The binder covers a mostly helical patch on a TetR/AcrR family transcriptional regulator from Actinomycetes. The effects described here, structures and outcomes alike, are unverified computed predictions rather than measurements.

Target sequence: MADTDTDAGSTDTGGTDTGSTDAGAGAKTPRERYRTQVRAEIKERAWEQIATAGASALSLNAIAKRMGMSGPALYRYYAGRDELITELIRDAYRSLADTFRAASASASGADLAALAHALRGWALEDPQRYFLIYGTPVPGYHAPDDVTAIASEIMATLLDACAAMPSGSGSGGDSPETSTATEFGAHIEDLGRQWAAGHPAPPAALQRALTFWTRLHGVLSLELAGHFTGMGFDPALLFAAELDDVRAR

Starting binder, a 64-residue minibinder: SFPFDDDEEDAAFERFLEVMRRERRARGEDDDDEFSDEEMERYFAIFRLLALNPDIFESFISSS

Here is the predicted structure of the unmutated complex.
């Protein structure tokens, strides 16, 4: 029995770990199922607010009013705005990490195209979810370490795919000597020790992962924000062309 | 550890908020205003600390 609420309350709040622990933690009680349902409804109302006014305008008071809940009852679920935002961000990152893992497993684990199509499908399915983690920062919000760890899992999956690619897949005639021979290559080696969380990837894989990330997010962000509307081209074809260029590097 | 079940916690926090409303009125502020999101978050944090000791909590409630 944990008298600190941290382990019991935060671990099961909105988590995807369901039903597989039949013996000890078995079926959830009706009260636990009700609480899970209420958390889901609170998060749905929060997403509606984010879609309308952005995450910085998120209001627990307004959510309580819309749901017919008392303020006290809602604060029992989420103690403040940052706690609710963190849960939404955690859900979004977990969803993308799971999507990448599934794509990696079904495509022999090294298919950069499978990851790219998974990313695009995930983003198009729920643009608000995409922008919560890859759009404009929420002023004053600081993500906790466990959220950062999920983001690192996503990048590690991408790095593994990039590391498995043939080293001579670049556009040049000869293979690159070393990516550290350029100013950017040296910078990437230094940066890789920081953001890759110690993931052992060669510099060329790090550079490809960054090119993948920046180019494909660039296309997706512009598409989802409506910036291509009226220009007369198919954004799916632009995305595919950028993916082909990243894979050729 | 926290001494309230869900219904008890909701009722206790509402009682805490009633004290805060009375203090607002005593200061001459508009008693029709709901507490802002920032005030509610701050008051919830204070309530949770007071509720760790039920004797202190009840003293606070009754000292209105």
């Amino acid at each position: 029995m944990a008298d600190t609420d941290t382990d019991a309350g935060s671990t099961d709040t909105g988590g995807t770990d369901t039903g597989s622990t039949d013996a000890g933690a078995g079926a959830k009680t009706p009260r636990e199922r009700y609480r899970t349902q209420v958390r889901a409804e609170i998060k749905e109302r929060a997403w509606e607010q984010i879609a309308t006014a952005g995450a910085s305008a998120l209001s627990l008071n307004a959510i309580a009013k819309r749901m017919g809940m008392s303020g006290p009852a809602l604060y029992r679920y989420y103690a403040g705005r940052d706690e609710l935002i963190t849960e939404l961000i955690r859900d979004a990152y977990r969803s993308l990490a799971d999507t990448f893992r599934a794509a990696s497993a079904s495509a022999s684990g090294a298919d950069l195209a499978a990851l790219a199509h998974a990313l695009r499908g995930w983003a198009l399915e729920d643009p608000q979810r995409y922008f919560l983690i890859y759009g404009t920062p929420v002023p004053g919000y600081h993500a906790p370490d466990d959220v950062t760890a999920i983001a690192s899992e996503i990048m590690a999956t991408l790095l593994d795919a990039c590391a498995a690619m043939p080293s001579g897949s670049g556009s040049g005639g000869d293979s690159p000597e070393t990516s550290t021979a350029t100013e950017f290559g040296a910078h990437i080696e230094d940066l890789g020790r920081q953001w890759a969380a110690g993931h052992p990837a060669p510099p060329a894989a790090l550079q490809r992962a960054l090119t993948f990330w920046t180019r494909l997010h660039g296309v997706l962000s512009l598409e989802l924000a409506g910036h291509f509307t009226g220009m007369g081209f198919d954004p799916a074809l632009l995305f595919a062309a950028e993916l082909d260029d990243v894979r050729a590097r | 550890s926290f001494p309230f079940d869900d219904d008890e916690e909701d009722a206790a926090f509402e009682r805490f908020l009633e004290v805060m409303r009375r203090e607002r009125r005593a200061r001459g502020e508009d008693d029709d205003d709901e507490f802002s999101d920032e005030e509610m978050e701050r008051y919830f944090a204070i309530f949770r600390l007071l509720a760790l000791n039920p004797d202190i909590f009840e003293s606070f409630i009754s000292s209105s």

On the target, the binder's first helix lies against Arg31, Arg35, Pro72, Ala73 and Arg76. The following loop passes the target's Asn61 and Lys65, and the second helix covers its Ser59 to Asn61, Gly71, Tyr75, Ala79 and Gly80. Every change is made to the binder, and each variant is compared with the parent, the best design so far.

## Variant 1: position 6

Q: Asp6, in the binder's first helix, forms salt bridges with the target's Arg31, Arg35 and Arg76. What is p.Asp6Phe likely to do to binding?

A: Likely very little, so the parent stays. The new ring rests against the target's Arg35, Arg76 and Tyr77, while the binder's Asp7 takes up salt bridges with Arg35 and Arg76. That neighbouring acid and the added packing may offset the lost charge.

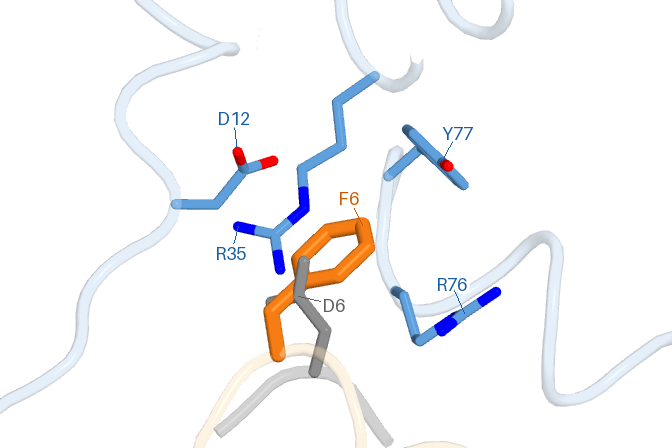
The p.Asp6Phe change near target Arg35, Arg76 and Tyr77, with the old binder laid onto the new pose, the old side chain gray, the new one orange and target residues blue. Here and below, any dashes link polar atoms that lie close in one sampled model; the discussion ignores those that don't recur across predictions.

## Variant 2: positions 9, 13, 34 and 44

Q: The binder's Glu9 lies against target Arg76, Phe13 against Pro72, and Phe44 against Tyr75 and Ala79, while Glu34 pairs with target Lys65. Would p.Glu9Asp/p.Phe13Leu/p.Glu34Asp/p.Phe44His bind less well than the parent?

A: Yes, it is predicted to bind far less well and is dropped. No reliable bound arrangement emerges. Shorter acids and smaller replacements for the phenyl rings could weaken several contacts at once, but no single change can be blamed.

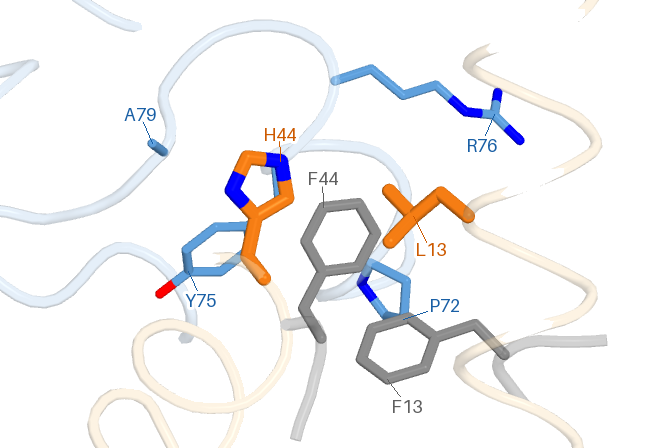
The p.Phe13Leu and p.Phe44His changes with target Pro72, Tyr75, Arg76 and Ala79.

## Variant 3: position 34

Q: Glu34, in the binder's loop, makes a salt bridge with target Lys65. True or false: p.Glu34Arg binds less tightly than the parent.

A: True, and by a wide predicted margin, so Glu34 stays. The binder no longer has a convincing placement on the target. Reversing the charge probably turns attraction to the lysine into repulsion.

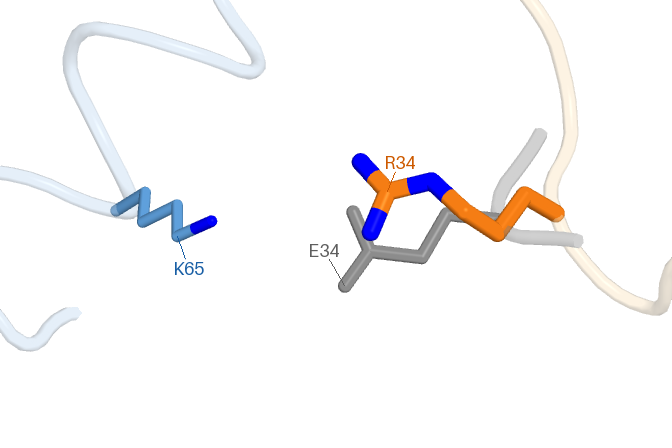
The p.Glu34Arg change with target Lys65.

## Variant 4: position 44

Q: Phe44, in the binder's second helix, nestles against target Tyr75 and Ala79. Is p.Phe44Tyr an upgrade for binding?

A: Yes, it is a predicted upgrade and becomes the parent. Tyrosine keeps both contacts, and the binder's Asp37 gains a hydrogen bond to target Asn61. The ring probably preserves the fit, though the contacts show no direct role for the added hydroxyl in this variant.

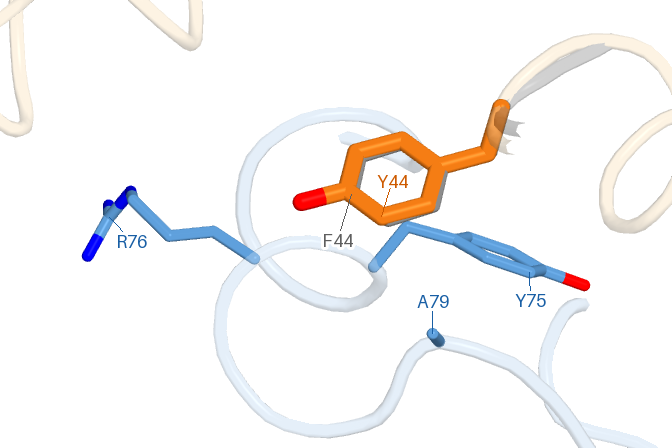
The p.Phe44Tyr change with target Tyr75, Arg76 and Ala79.

## Variant 5: position 36

Q: Ser36, in the binder's loop, only grazes target Asn61. Does the binder bind better with p.Ser36Thr?

A: No, modelled binding is about the same, and Ser36 stays. Threonine also just brushes Asn61, so its extra methyl group seems to find little to do.

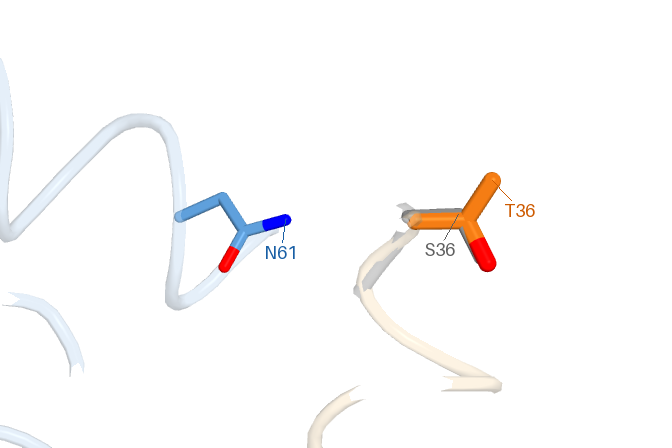
The p.Ser36Thr change with target Asn61, the old binder laid onto the new pose.

## Variant 6: positions 10 and 37

Q: The binder's Asp10 sits on target Pro72 and Ala73 and pairs with Arg76. Its Asp37 hydrogen-bonds to target Ser59 and Asn61. Where does p.Asp10Tyr/p.Asp37Gln stand relative to the parent?

A: Far behind in predicted binding, and it is discarded. The binder adopts a different pose, with Tyr10 against target His199 and Gln37 lacking a stable partner. Losing an acid from each of these helices may undo the original docking, though their separate effects are unknown here.

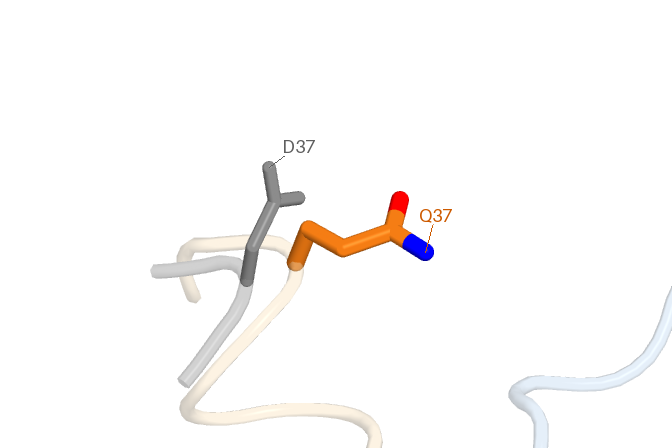
The p.Asp37Gln change, with the old binder laid onto the new pose and no target residue close enough to draw.

## Variant 7: position 37

Q: Asp37, early in the binder's second helix, hydrogen-bonds to target Ser59 and to both the side chain and backbone of Asn61. What is p.Asp37Asn likely to do to binding?

A: Likely diminish it greatly, so Asp37 stays. The complex cannot be modelled with confidence. Asparagine is nearly the same size but is neutral and trades an acceptor oxygen for a donor group. This suggests that the target's cluster of hydrogen-bond donors needs a carboxylate.

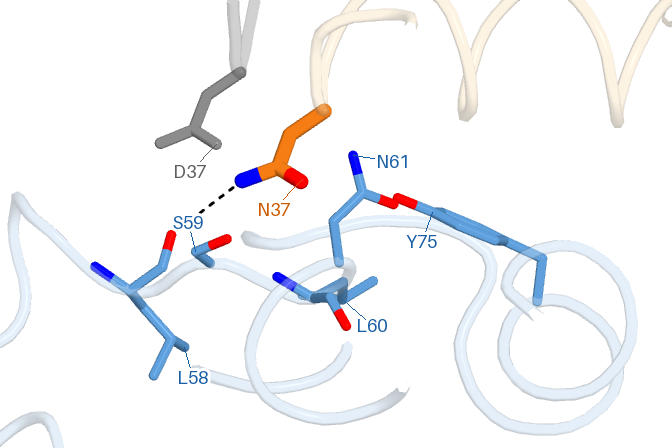
The p.Asp37Asn change with target Ser59, Leu60, Asn61 and Tyr75.

## Variant 8: positions 6 and 13

Q: In this parent, the binder's Asp6 pairs with target Arg35 and Arg76, and Phe13 rests on target Pro72. Would p.Asp6Asn/p.Phe13Leu bind less well?

A: Yes, much less well by prediction, and it is set aside. No dependable pose is found. Since position 6 tolerates an uncharged phenylalanine, suspicion falls on losing the ring over Pro72, as in variant 2. Neither variant isolates that change, however.

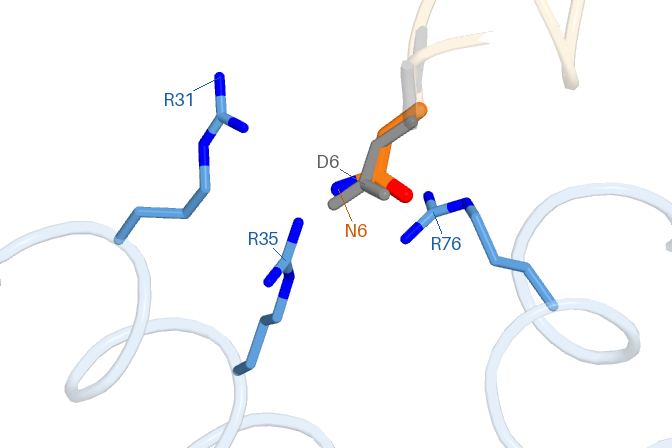
The p.Asp6Asn change with target Arg31, Arg35 and Arg76, the variant laid onto the earlier design's pose.

## Variant 9: positions 7 and 9

Q: In the binder's first helix, Asp7 has no lasting target contact and Glu9 leans on target Arg76. True or false: p.Asp7Glu/p.Glu9Gln binds less tightly than the parent.

A: False; it is predicted to bind more tightly and becomes the parent. Glu7 just reaches target Arg31, and Gln9 still leans on Arg76, so that contact seems not to need a charge. The binder's Tyr44 gains a hydrogen bond to the backbone of target Tyr75, while Asp37 loses one to Asn61. A small adjustment in fit may explain the gain, but neither change can claim it alone.

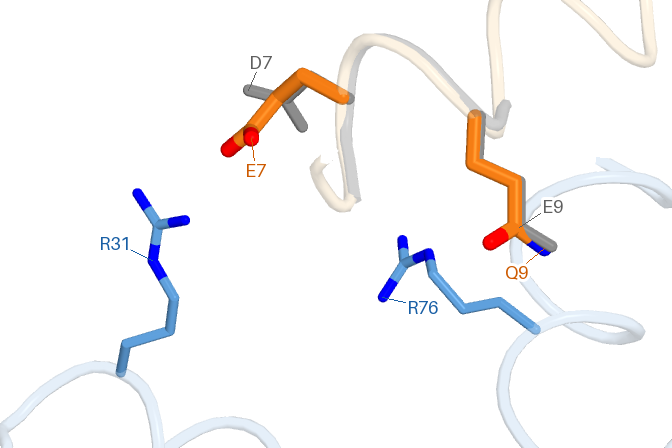
The p.Asp7Glu and p.Glu9Gln changes with target Arg31 and Arg76.

## Variant 10: position 36

Q: The binder's Ser36 still skims target Asn61. Is p.Ser36Thr an upgrade over the new parent?

A: No, it is a predicted sideways move and is not kept. Threonine makes the same faint contact, which again suggests that either small hydroxyl side chain serves.

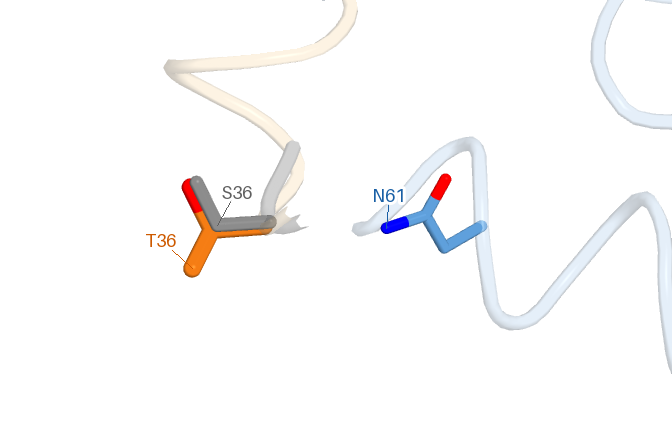
The p.Ser36Thr change with target Asn61.

## Variant 11: position 48

Q: Arg48, in the binder's second helix, has no consistent target contact. Does the binder bind better with p.Arg48Lys?

A: No, expected binding is about the same, and Arg48 stays. Lysine finds no regular partner either, probably because this position lies outside the main interface.

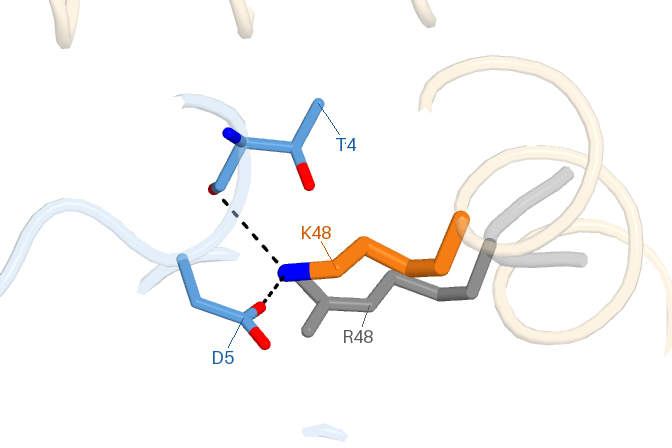
The p.Arg48Lys change with target Thr4 and Asp5.

## Variant 12: positions 1 and 40

Q: The binder's terminal Ser1 makes no regular target contact, while Met40, in its second helix, lies on target Gly71 and Tyr75. Where does p.Ser1Asp/p.Met40Tyr stand relative to the parent?

A: Far behind, according to the prediction, so it is dropped. Asp1 remains unengaged. Tyr40 touches target Asn61 and Tyr75 but leaves Gly71. The binder's Asp37 regains a hydrogen bond to Asn61, while its Asp10 slips off target Pro72. A rigid ring may fit against the glycine less well than flexible methionine, although Asp1 could also contribute.

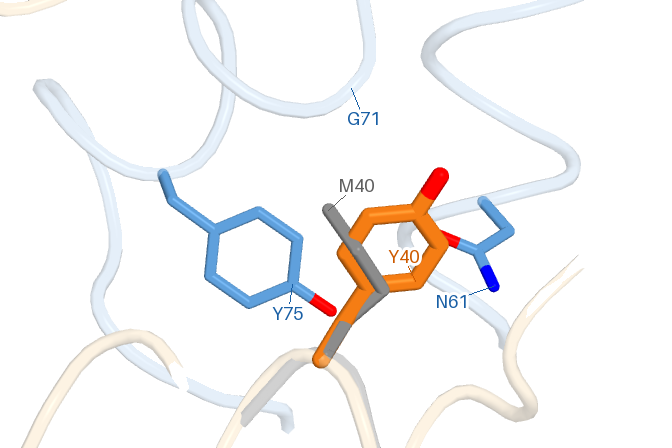
The p.Met40Tyr change with target Asn61, Gly71 and Tyr75.

## Variant 13: positions 2, 52, 60 and 64

Q: The binder's Phe2 and Ser64 lie near its ends, Leu52 in its second helix and Phe60 in its third. None holds a contact with the target. What is p.Phe2Leu/p.Leu52Lys/p.Phe60Tyr/p.Ser64Asn likely to do to binding?

A: Likely enhance it, and this variant becomes the parent. None of the new residues engages the target steadily either, so the contacts do not explain the gain. An effect on the binder's own fold is possible, but cannot be assigned to any one change.

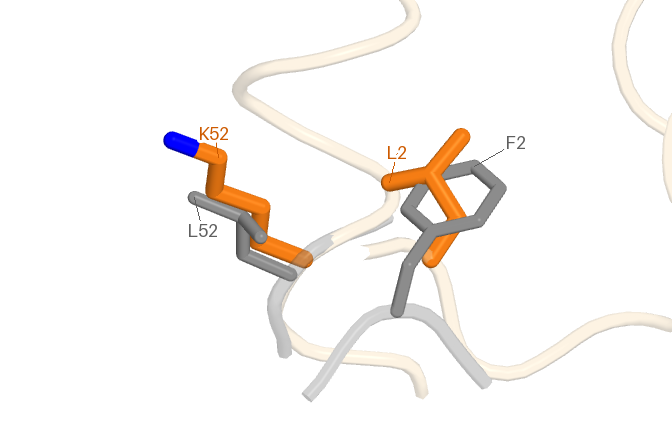
The p.Phe2Leu and p.Leu52Lys changes, with no target residue close enough to draw.

## Variant 14: positions 14, 34, 40 and 44

Q: The binder's Glu14 brushes target Pro72, Glu34 pairs with Lys65, and Met40 covers Gly71 and Tyr75. Its Tyr44 lies on target Tyr75 and Ala79 and hydrogen-bonds to the Tyr75 backbone. Would p.Glu14Tyr/p.Glu34Gln/p.Met40Ser/p.Tyr44Phe bind less well than the parent?

A: Yes, computed binding is far weaker, and the parent stays. Tyr14 still only brushes Pro72. Gln34 loses the salt bridge, Ser40 keeps only Tyr75, and Phe44 cannot make the hydrogen bond. The binder's Leu17 also leaves Pro72. These losses probably add up, outweighing new contacts from the binder's Asp10 to target Arg76 and from Glu41 to Tyr75.

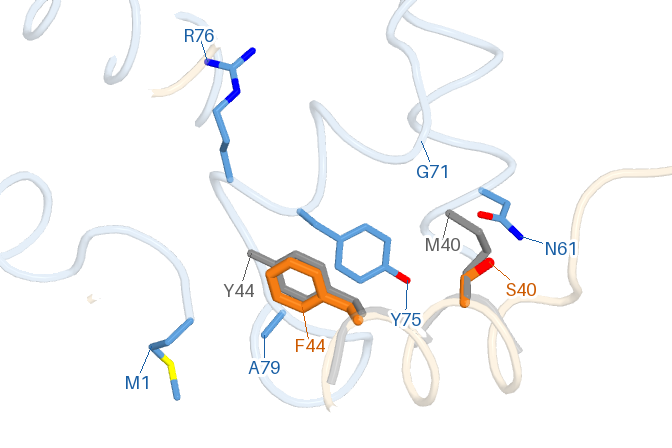
The p.Met40Ser and p.Tyr44Phe changes with target Asn61, Gly71, Tyr75, Arg76 and Ala79.

## Variant 15: position 48

Q: In this parent, the binder's Arg48 lightly touches target Ala79. True or false: p.Arg48Tyr binds less tightly.

A: False; predicted binding is roughly equal, and Arg48 is retained. Tyrosine makes no lasting target contact. With lysine also tolerated, neither charge nor shape seems to matter much here.

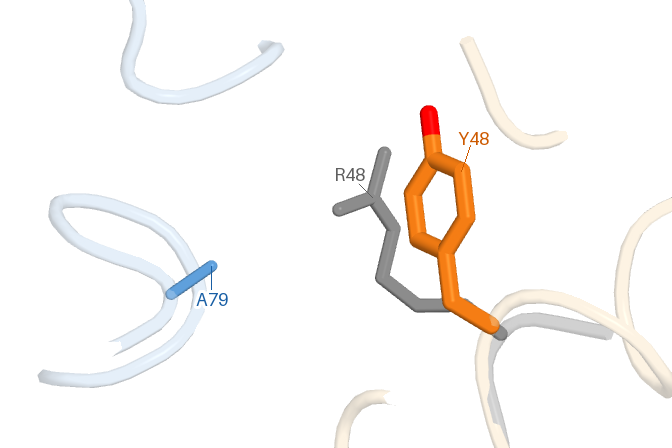
The p.Arg48Tyr change with target Ala79.

## Variant 16: position 41

Q: Glu41, in the binder's second helix, lies against Gly80 in a target loop. Is p.Glu41Val an upgrade for binding?

A: No, it is a large predicted downgrade, so Glu41 stays. Valine touches target Tyr75 instead of Gly80. A short, branched, nonpolar residue may suit this loop near target Arg81 less well than a long acid, and valine is also less favorable in a helix.

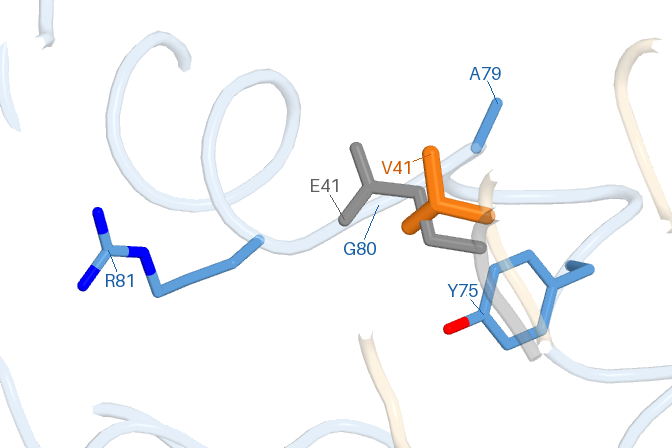
The p.Glu41Val change with target Tyr75, Ala79, Gly80 and Arg81.

## Variant 17: positions 13 and 41

Q: The binder's Phe13 rests on target Pro72, and its Glu41 on target Gly80. Does the binder bind better with p.Phe13Tyr/p.Glu41Asp?

A: No, predicted binding is much worse, and neither change is kept. Tyr13 touches target Pro72 and Tyr75. Asp41 lies against Tyr75 and Gly80 and hydrogen-bonds to Tyr75 and the Arg81 backbone. These extra contacts do not explain the drop. Burying a hydroxyl at position 13 or shortening the acid at position 41 could each carry a cost.

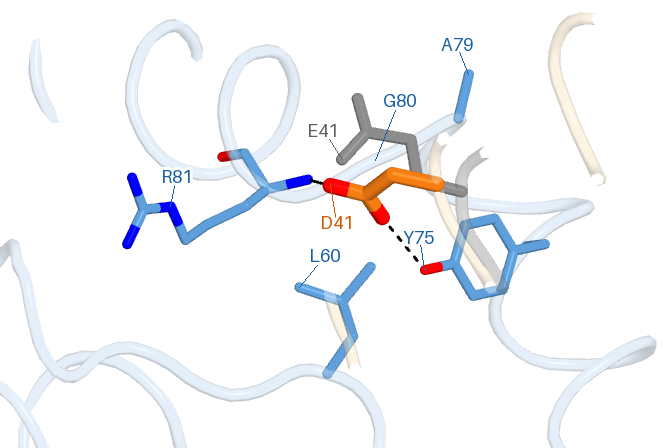
The p.Glu41Asp change with target Leu60, Tyr75, Ala79, Gly80 and Arg81.

## Variant 18: position 10

Q: Asp10, in the binder's first helix, sits on target Pro72 and Ala73 and forms a salt bridge with Arg76. Where does p.Asp10His stand relative to the parent?

A: Behind it in predicted binding, so Asp10 stays. Histidine touches the same residues without the salt bridge. The binder's Glu7 now pairs with Arg76, and Glu14 and Met40 meet Pro72, but Asp6 stops packing against Arg76 and Glu34 loses target Lys65. The rearrangement apparently cannot replace a small acid at this spot.

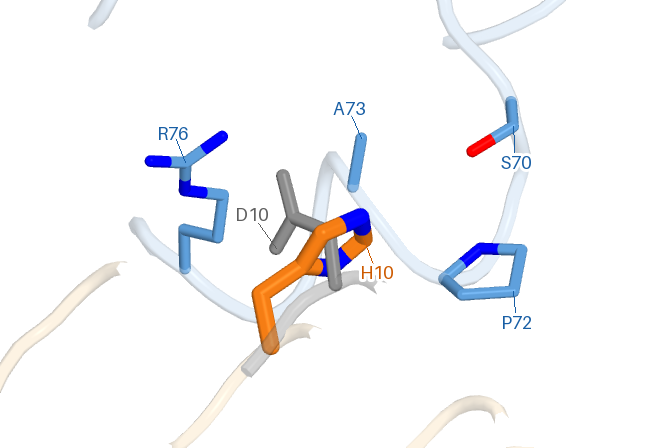
The p.Asp10His change with target Ser70, Pro72, Ala73 and Arg76.

## The resulting design

The best design overall is variant 13, which carries p.Phe2Leu/p.Asp7Glu/p.Glu9Gln/p.Phe44Tyr/p.Leu52Lys/p.Phe60Tyr/p.Ser64Asn relative to the start. It is predicted to bind far better than the starting binder, and its interface is modelled with confidence.

Its sequence: SLPFDDEEQDAAFERFLEVMRRERRARGEDDDDEFSDEEMERYYAIFRLLAKNPDIFESYISSN

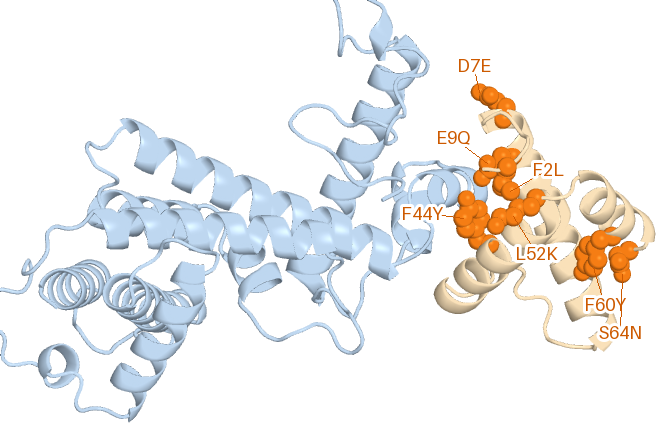
The whole final complex, with the target pale blue, the binder pale orange and the side chains that differ from the start as orange spheres.

## What this target wants

The predictions favor acids at specific binder positions: Asp37 against target Ser59 to Asn61, Glu34 opposite Lys65, Asp10 beside Arg76, and Glu41 against Gly80. Single changes support each of these. The binder's Asp6 also pairs with the target's arginines, but phenylalanine can replace it, and neutral glutamine serves at position 9.

For packing, the predictions favor the binder's Tyr44 against target Tyr75 and Ala79, where its hydroxyl can reach the backbone. They also support keeping Phe13 and Leu17 over target Pro72, and Met40 over Gly71 and Tyr75. That evidence is weaker, since positions 13 and 40 change only alongside others and position 17 is untested.

Binder positions 36 and 48 tolerate the replacements tried, and positions away from the target can still matter. The predictions argue against a positive charge facing target Lys65, an amide at binder position 37, histidine at 10 and valine at 41. They also warn against judging a change by its added contacts, which can accompany much weaker predicted binding.